Side-chain swaps in a minibinder against a UspA-like protein

The target was the universal stress protein UspA-like protein from Halococcus thailandensis.

Target sequence: MGALGGVADDLLIPTDGSEPAAAAVSHGIAIAEAIGARIHAVNIIDADALAPTPEHTAPKKLLDRFEAEGERTTGEIATRATNAGVDVTTSVREGYPTRDLLAYADAHNIDLIAMGTTGQTNLNRYLLGSTAERVIRHAEVPVLAVNAKGSMKR

Starting binder sequence: MISKKLKKALKEFFDQLEEAFEKYDKKGKVDADFRELFEEARSAFEEIEDNDDVDSEEIKELIRLLARVQAFLIELN

This is the structural model for those sequences.
């Protein structure tokens, strides 16, 4: 066991509690394996999504649903990371996605963020979606924003 | 030794950035400094794609270059 420098790199993979962005998860794990980084699988339950809606879902019941989905999706990332021999930790919390991801990155000395996007890269502009763009603009570490559909066509 | 999964990951990310770079280049929005950065990233990517014995520091350097290209593209919006 000579891993004194083995936790020098930390890689953050955020998820929104829905189906994981498969490309971002796969890419993040491959990178972490190659550089010896530990993965942080983090879900920030969007406080705006907990606002009352026309569907009249009770706040407590809605929060429980989002917590269960966050635990499932971060757990799936953790299982895949462990199967690839990559150390991983998980976190699920309520907050603001951009603000709290950046706060997590600062608090845990994250070296790289790998995130999936639902943006469209074949428009006149390079579009990633508002959360990814805000993270890229404000992060003090590299961010790899991978389009969830980027491997389908040229 | 670089895995096929890592090469696929880097290629998919590079291809996304290259597609966006070319669209902005056609609009005349790419200055000489950004072109130089992109060509540096392309060269580093191709070297890693051609070589199975790349160490982790080379991978980290490519990732930093690609992230800088991405940040430039966001600023051009």
């Amino acid at each position: 066991m000579g891993a004194l420098g083995g936790v020098a790199d930390d890689l953050l993979i955020p998820t929104d509690g829905s189906e994981p962005a498969a490309a971002a998860v796969s890419h993040g794990i491959a990178i972490a394996e190659a550089i010896g980084a530990r993965i942080h699988a983090v879900n920030i339950i969007d406080a705006d999504a907990l606002a009352p809606t026309p569907e009249h879902t009770a706040p407590k019941k809605l929060l429980d649903r989002f917590e269960a989905e966050g635990e499932r999706t971060t757990g799936e990332i953790a299982t895949r990371a462990t199967n690839a021999g990559v150390d991983v930790t998980t976190s699920v919390r309520e907050g603001y996605p951009t603000r709290d991801l950046l706060a997590y990155a600062d608090a845990h000395n994250i070296d790289l963020i790998a995130m999936g996007t639902t943006g469209q890269t074949n428009l006149n502009r390079y579009l990633l979606g508002s959360t990814a763009e805000r993270v890229i603009r404000h992060a003090e570490v590299p961010v790899l924003a991978v389009n969830a559909k980027g491997s389908m066509k040229r | 030794m670089i895995s096929k999964k890592l090469k696929k990951a880097l290629k998919e990310f590079f291809d996304q950035l290259e597609e966006a770079f070319e669209k902005y280049d056609k609009k005349g929005k790419v200055d000489a400094d950004f072109r130089e950065l992109f060509e540096e990233a392309r060269s580093a990517f191709e070297e890693i794609e051609d070589n199975d014995d790349v160490d982790s520091e080379e991978i980290k350097e490519l990732i930093r270059l690609l992230a800088r290209v991405q940040a430039f593209l966001i600023e051009l919006n």

Nothing was measured in a laboratory: the structures were predicted, and each effect was judged from the modelled interface.

Step 1. I74F, in binder helix 3, was predicted to bind worse than the starting design, which remained the template (the best design so far). Isoleucine had nestled among target Y126, L128, E133, I136 and R137, with a backbone hydrogen bond to R137. Phenylalanine reached only L128 and I136, suggesting that its rigid ring fitted poorly.

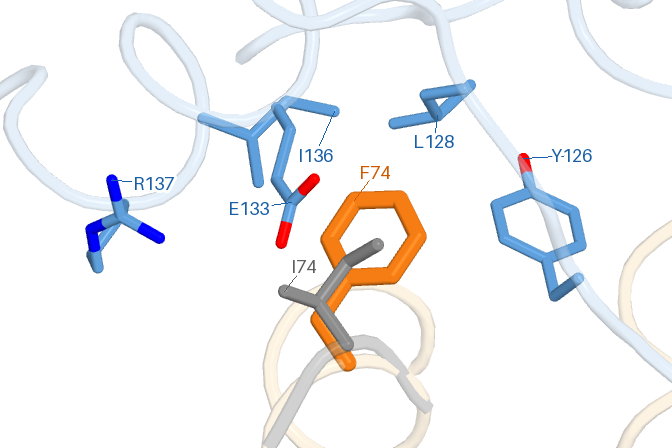
I74F beside target Y126, L128, E133, I136 and R137, with the old side chain gray, the new one orange and target residues blue. Dashes in these pictures mark polar contacts in a single prediction; the discussion ignores those that don't recur across predictions.

Step 2. Q70M, in helix 3, left predicted binding about level and was not kept. Glutamine had hydrogen-bonded to target Y126 and the backbone of V143 and A145. Methionine lay against target I136, L144 and A145, while binder F13 and Q16 gained contact with target V146. Nonpolar packing may have offset the lost bonds.

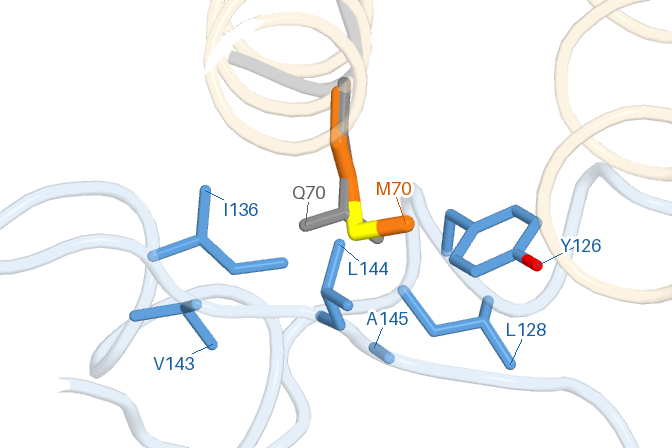
Q70M with target Y126, I136 and V143 to A145.

Step 3. F13Y in helix 1 and K60N in helix 3 together made predicted binding far weaker and were discarded. F13 had rested on target L144, and K60 had formed a salt bridge with target D9. The variant could not be placed reliably, so neither the added hydroxyl nor the lost charge could be singled out.

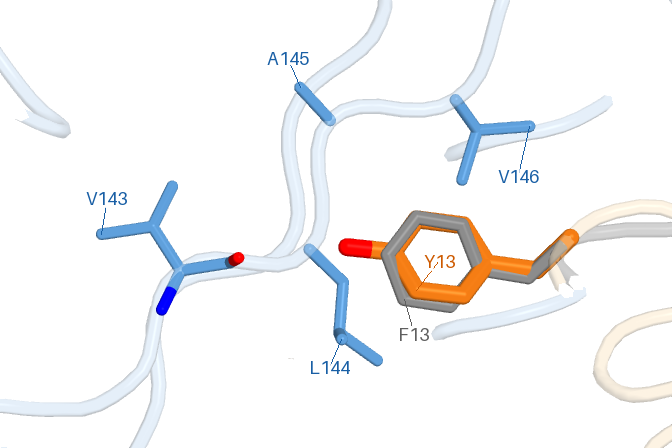
F13Y, laid onto the earlier design's pose, near target V143 to V146.

Step 4. E12L, in helix 1, was predicted to bind far worse and was dropped. Leucine still touched target H27 but could not reproduce glutamate's hydrogen bond to it. Distant contacts with target Y126 and R137 also disappeared, so the polar link may have helped to seat the whole binder.

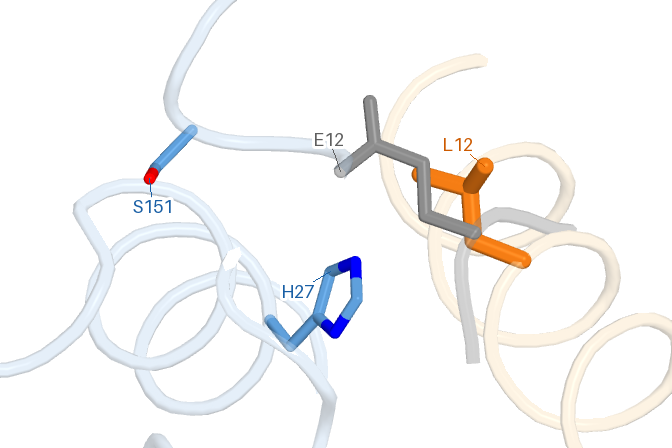
E12L with target H27 and S151.

Step 5. Predicted binding was weaker with S56D and I63T, both in helix 3, and the template stood. Aspartate retained serine's contact with target I35. Isoleucine had spanned target I31, L112 and L144, whereas the smaller, more polar threonine reached only L144. Poorer coverage of this hydrophobic patch was a plausible cause, though the swaps were not separated.

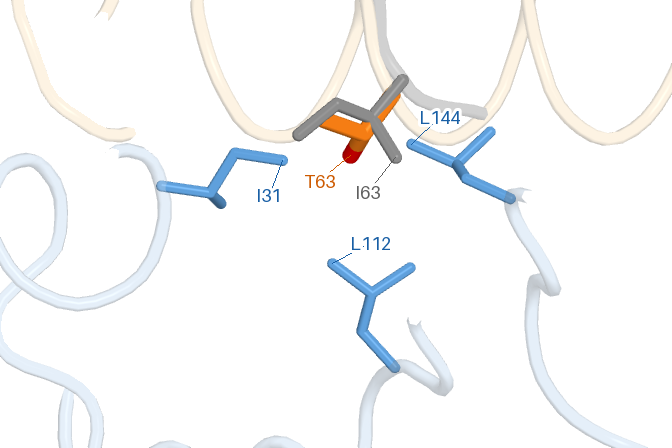
I63T with target I31, L112 and L144.

Step 6. K27Q in helix 1 and L73K in helix 3 were predicted to weaken binding and were not retained. K27 had hydrogen-bonded to the backbone of target N124, and L73 had leaned on target Y126. Neither replacement held a lasting contact, and the binder shifted, loosening A20 and Y24 from the target's Y126 loop.

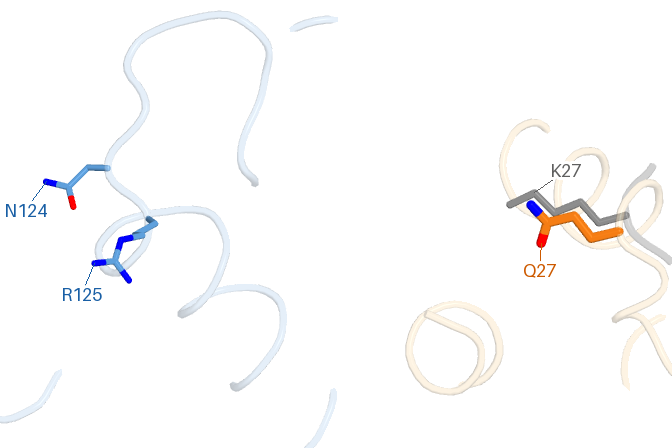
K27Q with target N124 and R125.

Step 7. K23F, in helix 1, was predicted to bind better and became the template. Lysine had touched target N122 and hydrogen-bonded to the backbone of T121. Phenylalanine instead lay against N124 and R125 in the same loop. The gain could have come from this packing or from removing a positive charge near the target's arginine.

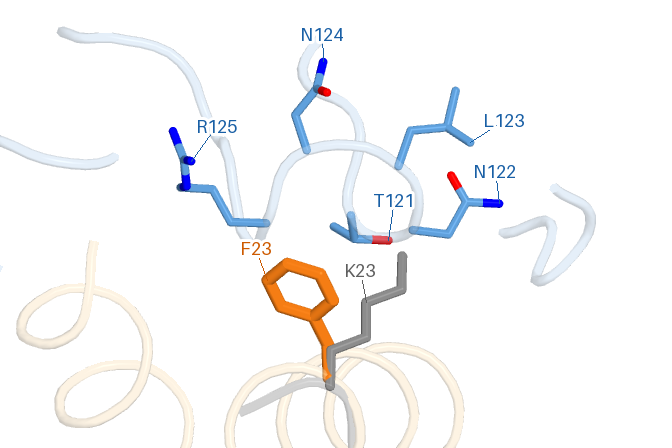
K23F with target residues T121 to R125.

Step 8. With E12D and I74V, predicted binding was stronger, and both swaps were carried forward. The shorter aspartate preserved the hydrogen bond to target H27. Valine gave up target Y126 and L128 but kept E133, I136 and R137, and restored the backbone bond to R137 lost in step 7. A compact residue may have let helix 3 settle closer, although either swap could have been responsible.

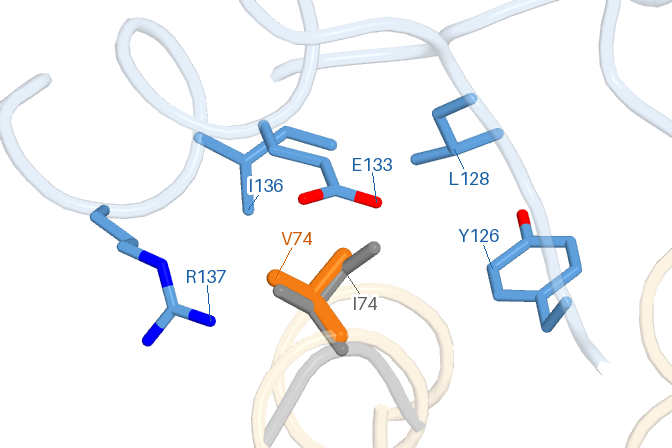
I74V with target Y126, L128, E133, I136 and R137.

Step 9. K8Q and F23N, in helix 1, made little difference to predicted binding and were not adopted. Position 8 had no persistent target contact before or after, and asparagine lost phenylalanine's packing against target N124 and R125. Unless K8Q compensated, the ring was dispensable, and step 7 may have owed more to removing lysine.

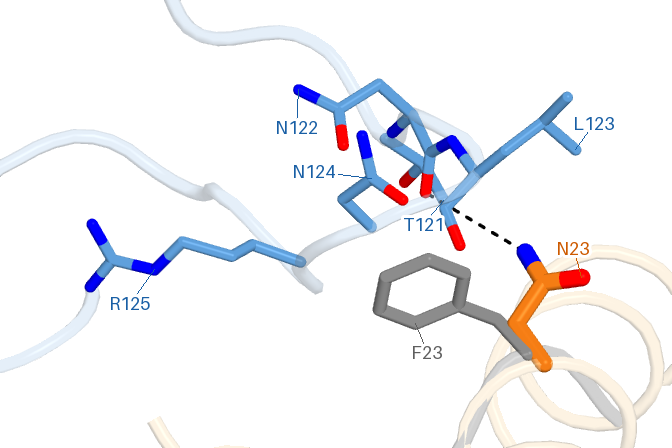
F23N with target residues T121 to R125.

Step 10. The variant with E19R in helix 1 and I63L was predicted to bind worse and was set aside. Glutamate's hydrogen bond to target T121 was lost, and arginine only grazed target R154, a like charge. Leucine kept target I31 and L144 but missed L112, perhaps because it branches farther from the backbone. Either loss could have mattered.

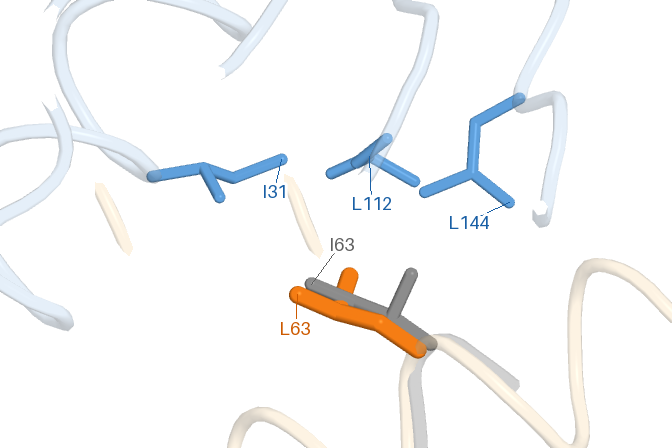
I63L with target I31, L112 and L144.

Step 11. L73V left predicted binding essentially unchanged, and leucine stayed. The shorter valine scarcely reached target Y126. Binder Q70 lost its bond to Y126 and E75 its salt bridge to target R137, while binder F13 and Y24 picked up target A145 and R125, respectively. These shifts apparently balanced.

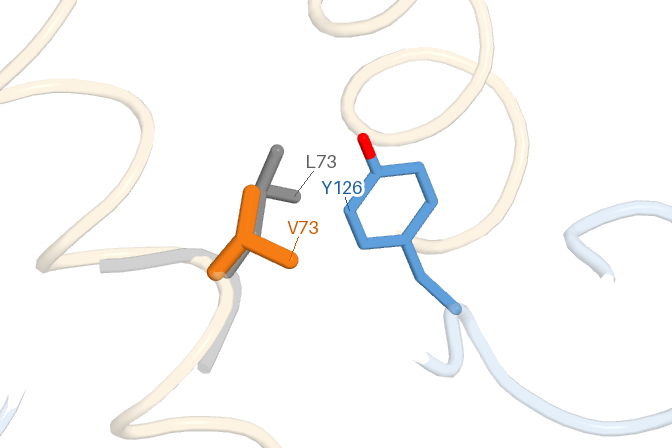
L73V beside target Y126.

Step 12. D12E with L17W, in helix 1, was predicted to bind far worse and was rejected. Glutamate maintained the bond to target H27, as in earlier templates. Leucine had only brushed target Y126, and tryptophan only brushed A145, but binder Q70 lost contacts with both. Crowding by the large ring was plausible, though reversing the earlier E12D could also have contributed.

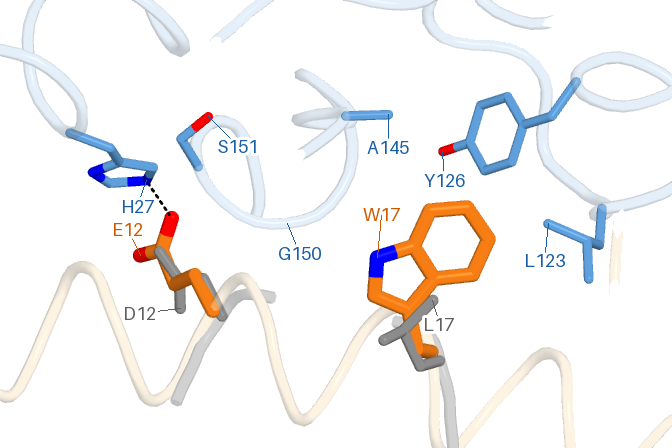
D12E and L17W with target H27, L123, Y126, A145, G150 and S151.

Step 13. Q16K, in helix 1, gave far weaker predicted binding and was not kept. Glutamine had hydrogen-bonded to target Y126 and the backbone of A145 and N147, whereas lysine merely rested on Y126. An amide can both donate and accept hydrogen bonds, and lysine, a charged donor, was probably unable to satisfy the same partners.

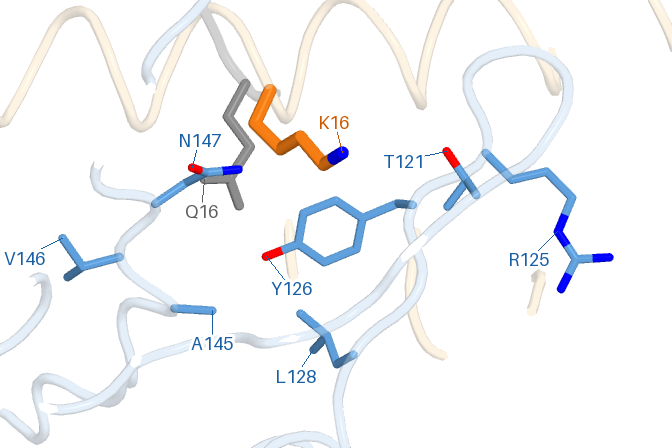
Q16K with target Y126 and A145 to N147.

Step 14. Predicted binding held steady with A20G in helix 1 and K60E, and the template was unchanged. Glycine gave up most of alanine's contact with target Y126. Glutamate lost the salt bridge to target D9 but kept I35 and hydrogen-bonded to the backbone of V7 and A8, which may have compensated for the charge reversal.

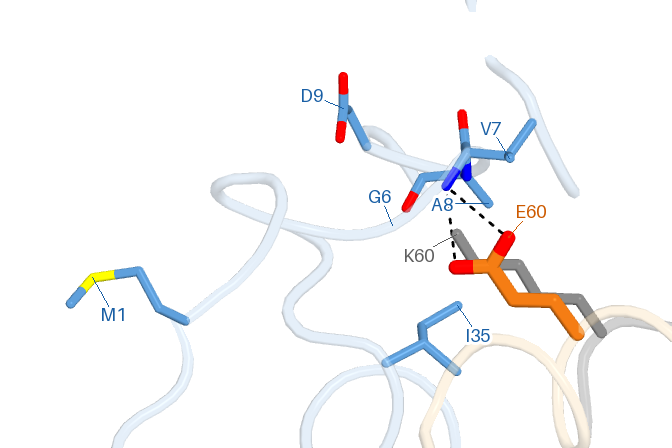
K60E with target V7, A8, D9 and I35.

Step 15. F13I with S56R was predicted to bind better, and the pair entered the template. Isoleucine packed against target L144 as phenylalanine had. The long arginine kept serine's contact with target I35 and added a hydrogen bond to the backbone of A34, while binder I63 lost target I31. The new bond or a better fit at position 13 could have explained the gain.

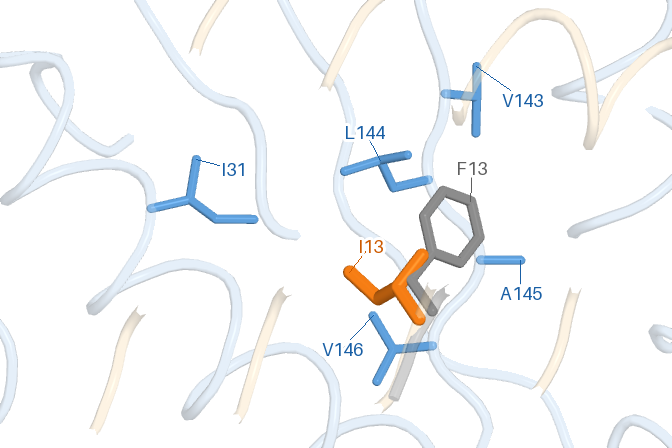
F13I with target I31 and V143 to V146.

Step 16. A20G alone had no clear effect on predicted binding and was not adopted. Glycine again made only glancing contact with target Y126, and binder E19 lost its bond to target T121. Neither alanine's methyl group nor that bond appeared essential in this template.

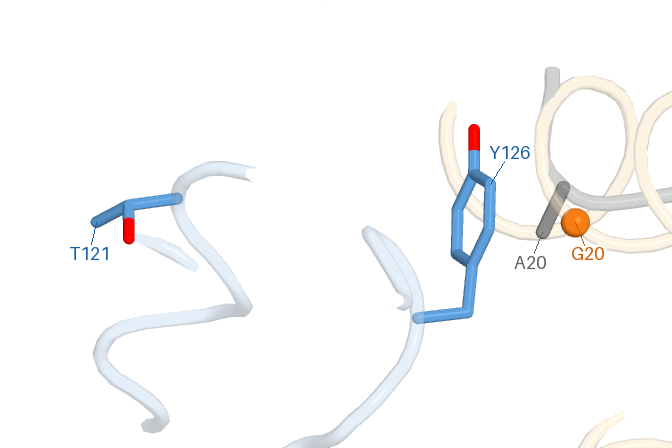
A20G with target T121 and Y126.

Step 17. A71K, in helix 3, was predicted to bind about as well as the template, which was retained. Alanine had hardly reached target I136, whereas lysine packed against it and hydrogen-bonded to the backbone of I136 and R137. The contacts did not explain the absence of a gain.

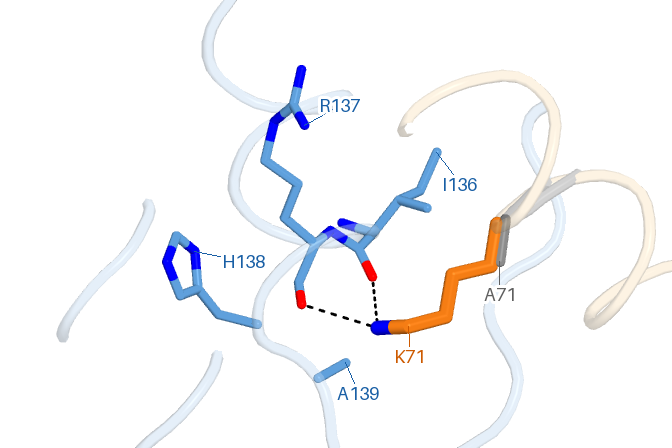
A71K with target I136, R137, H138 and A139.

Step 18. L6A and Q16T, in helix 1, made predicted binding far weaker and were discarded. L6 had covered target I31 and A34, and Q16 had bonded to the backbone of A145 and N147. No dependable binding arrangement emerged. Both shorter side chains may have failed to reach their partners, but their effects were not separated.

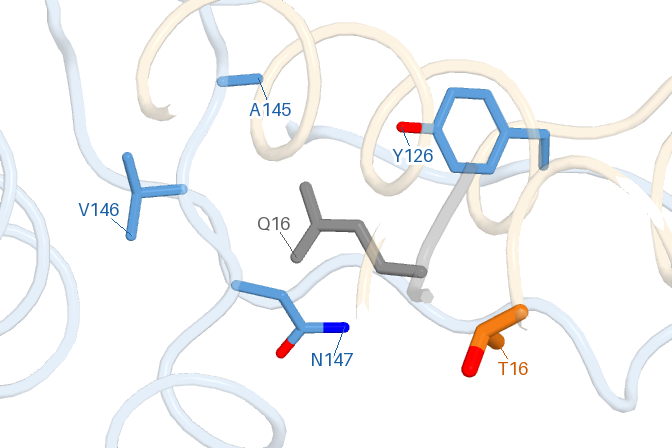
Q16T, laid onto the earlier design's pose, near target Y126 and A145 to N147.

The best design came from step 15 and carried E12D, F13I, K23F, S56R and I74V. It was predicted to bind far better than the starting design, with a confidently modelled interface.

Final binder sequence: MISKKLKKALKDIFDQLEEAFEFYDKKGKVDADFRELFEEARSAFEEIEDNDDVDREEIKELIRLLARVQAFLVELN

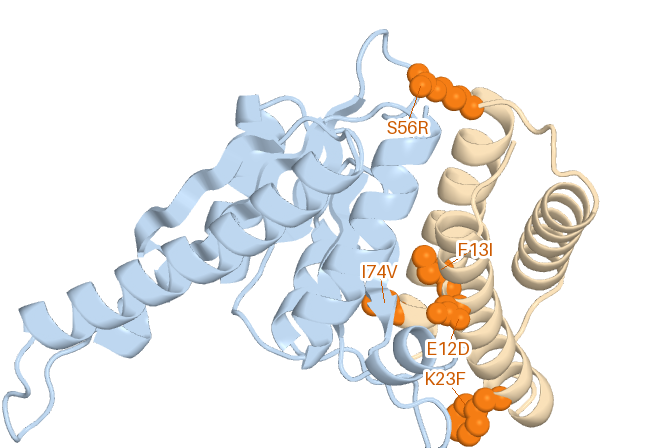
The final complex, with the target pale blue, the binder pale orange and side chains that differ from the start as orange spheres.

Overall, the predictions favored two helices combining specific polar contacts with hydrophobic packing. The clearest preferences were for an acidic residue at binder position 12, bonding to target H27, and glutamine at 16, bonding to the backbone of target A145 and N147. Binder L6, I13 and I63 covered the nonpolar surface of target I31, A34, L112 and L144, with arginine at 56 reaching A34, although these positions were changed only in pairs. Position 74 suited a compact, branched residue against target E133, I136 and R137. Position 23 did better without lysine beside the target's R125 loop, while binder positions 20, 60, 70, 71 and 73 tolerated some variation.

The predictions argued against leucine at binder position 12, lysine at 16 and phenylalanine at 74. Paired swaps also suggested caution with tryptophan at 17, a smaller side chain at 6 and replacement of isoleucine at 63.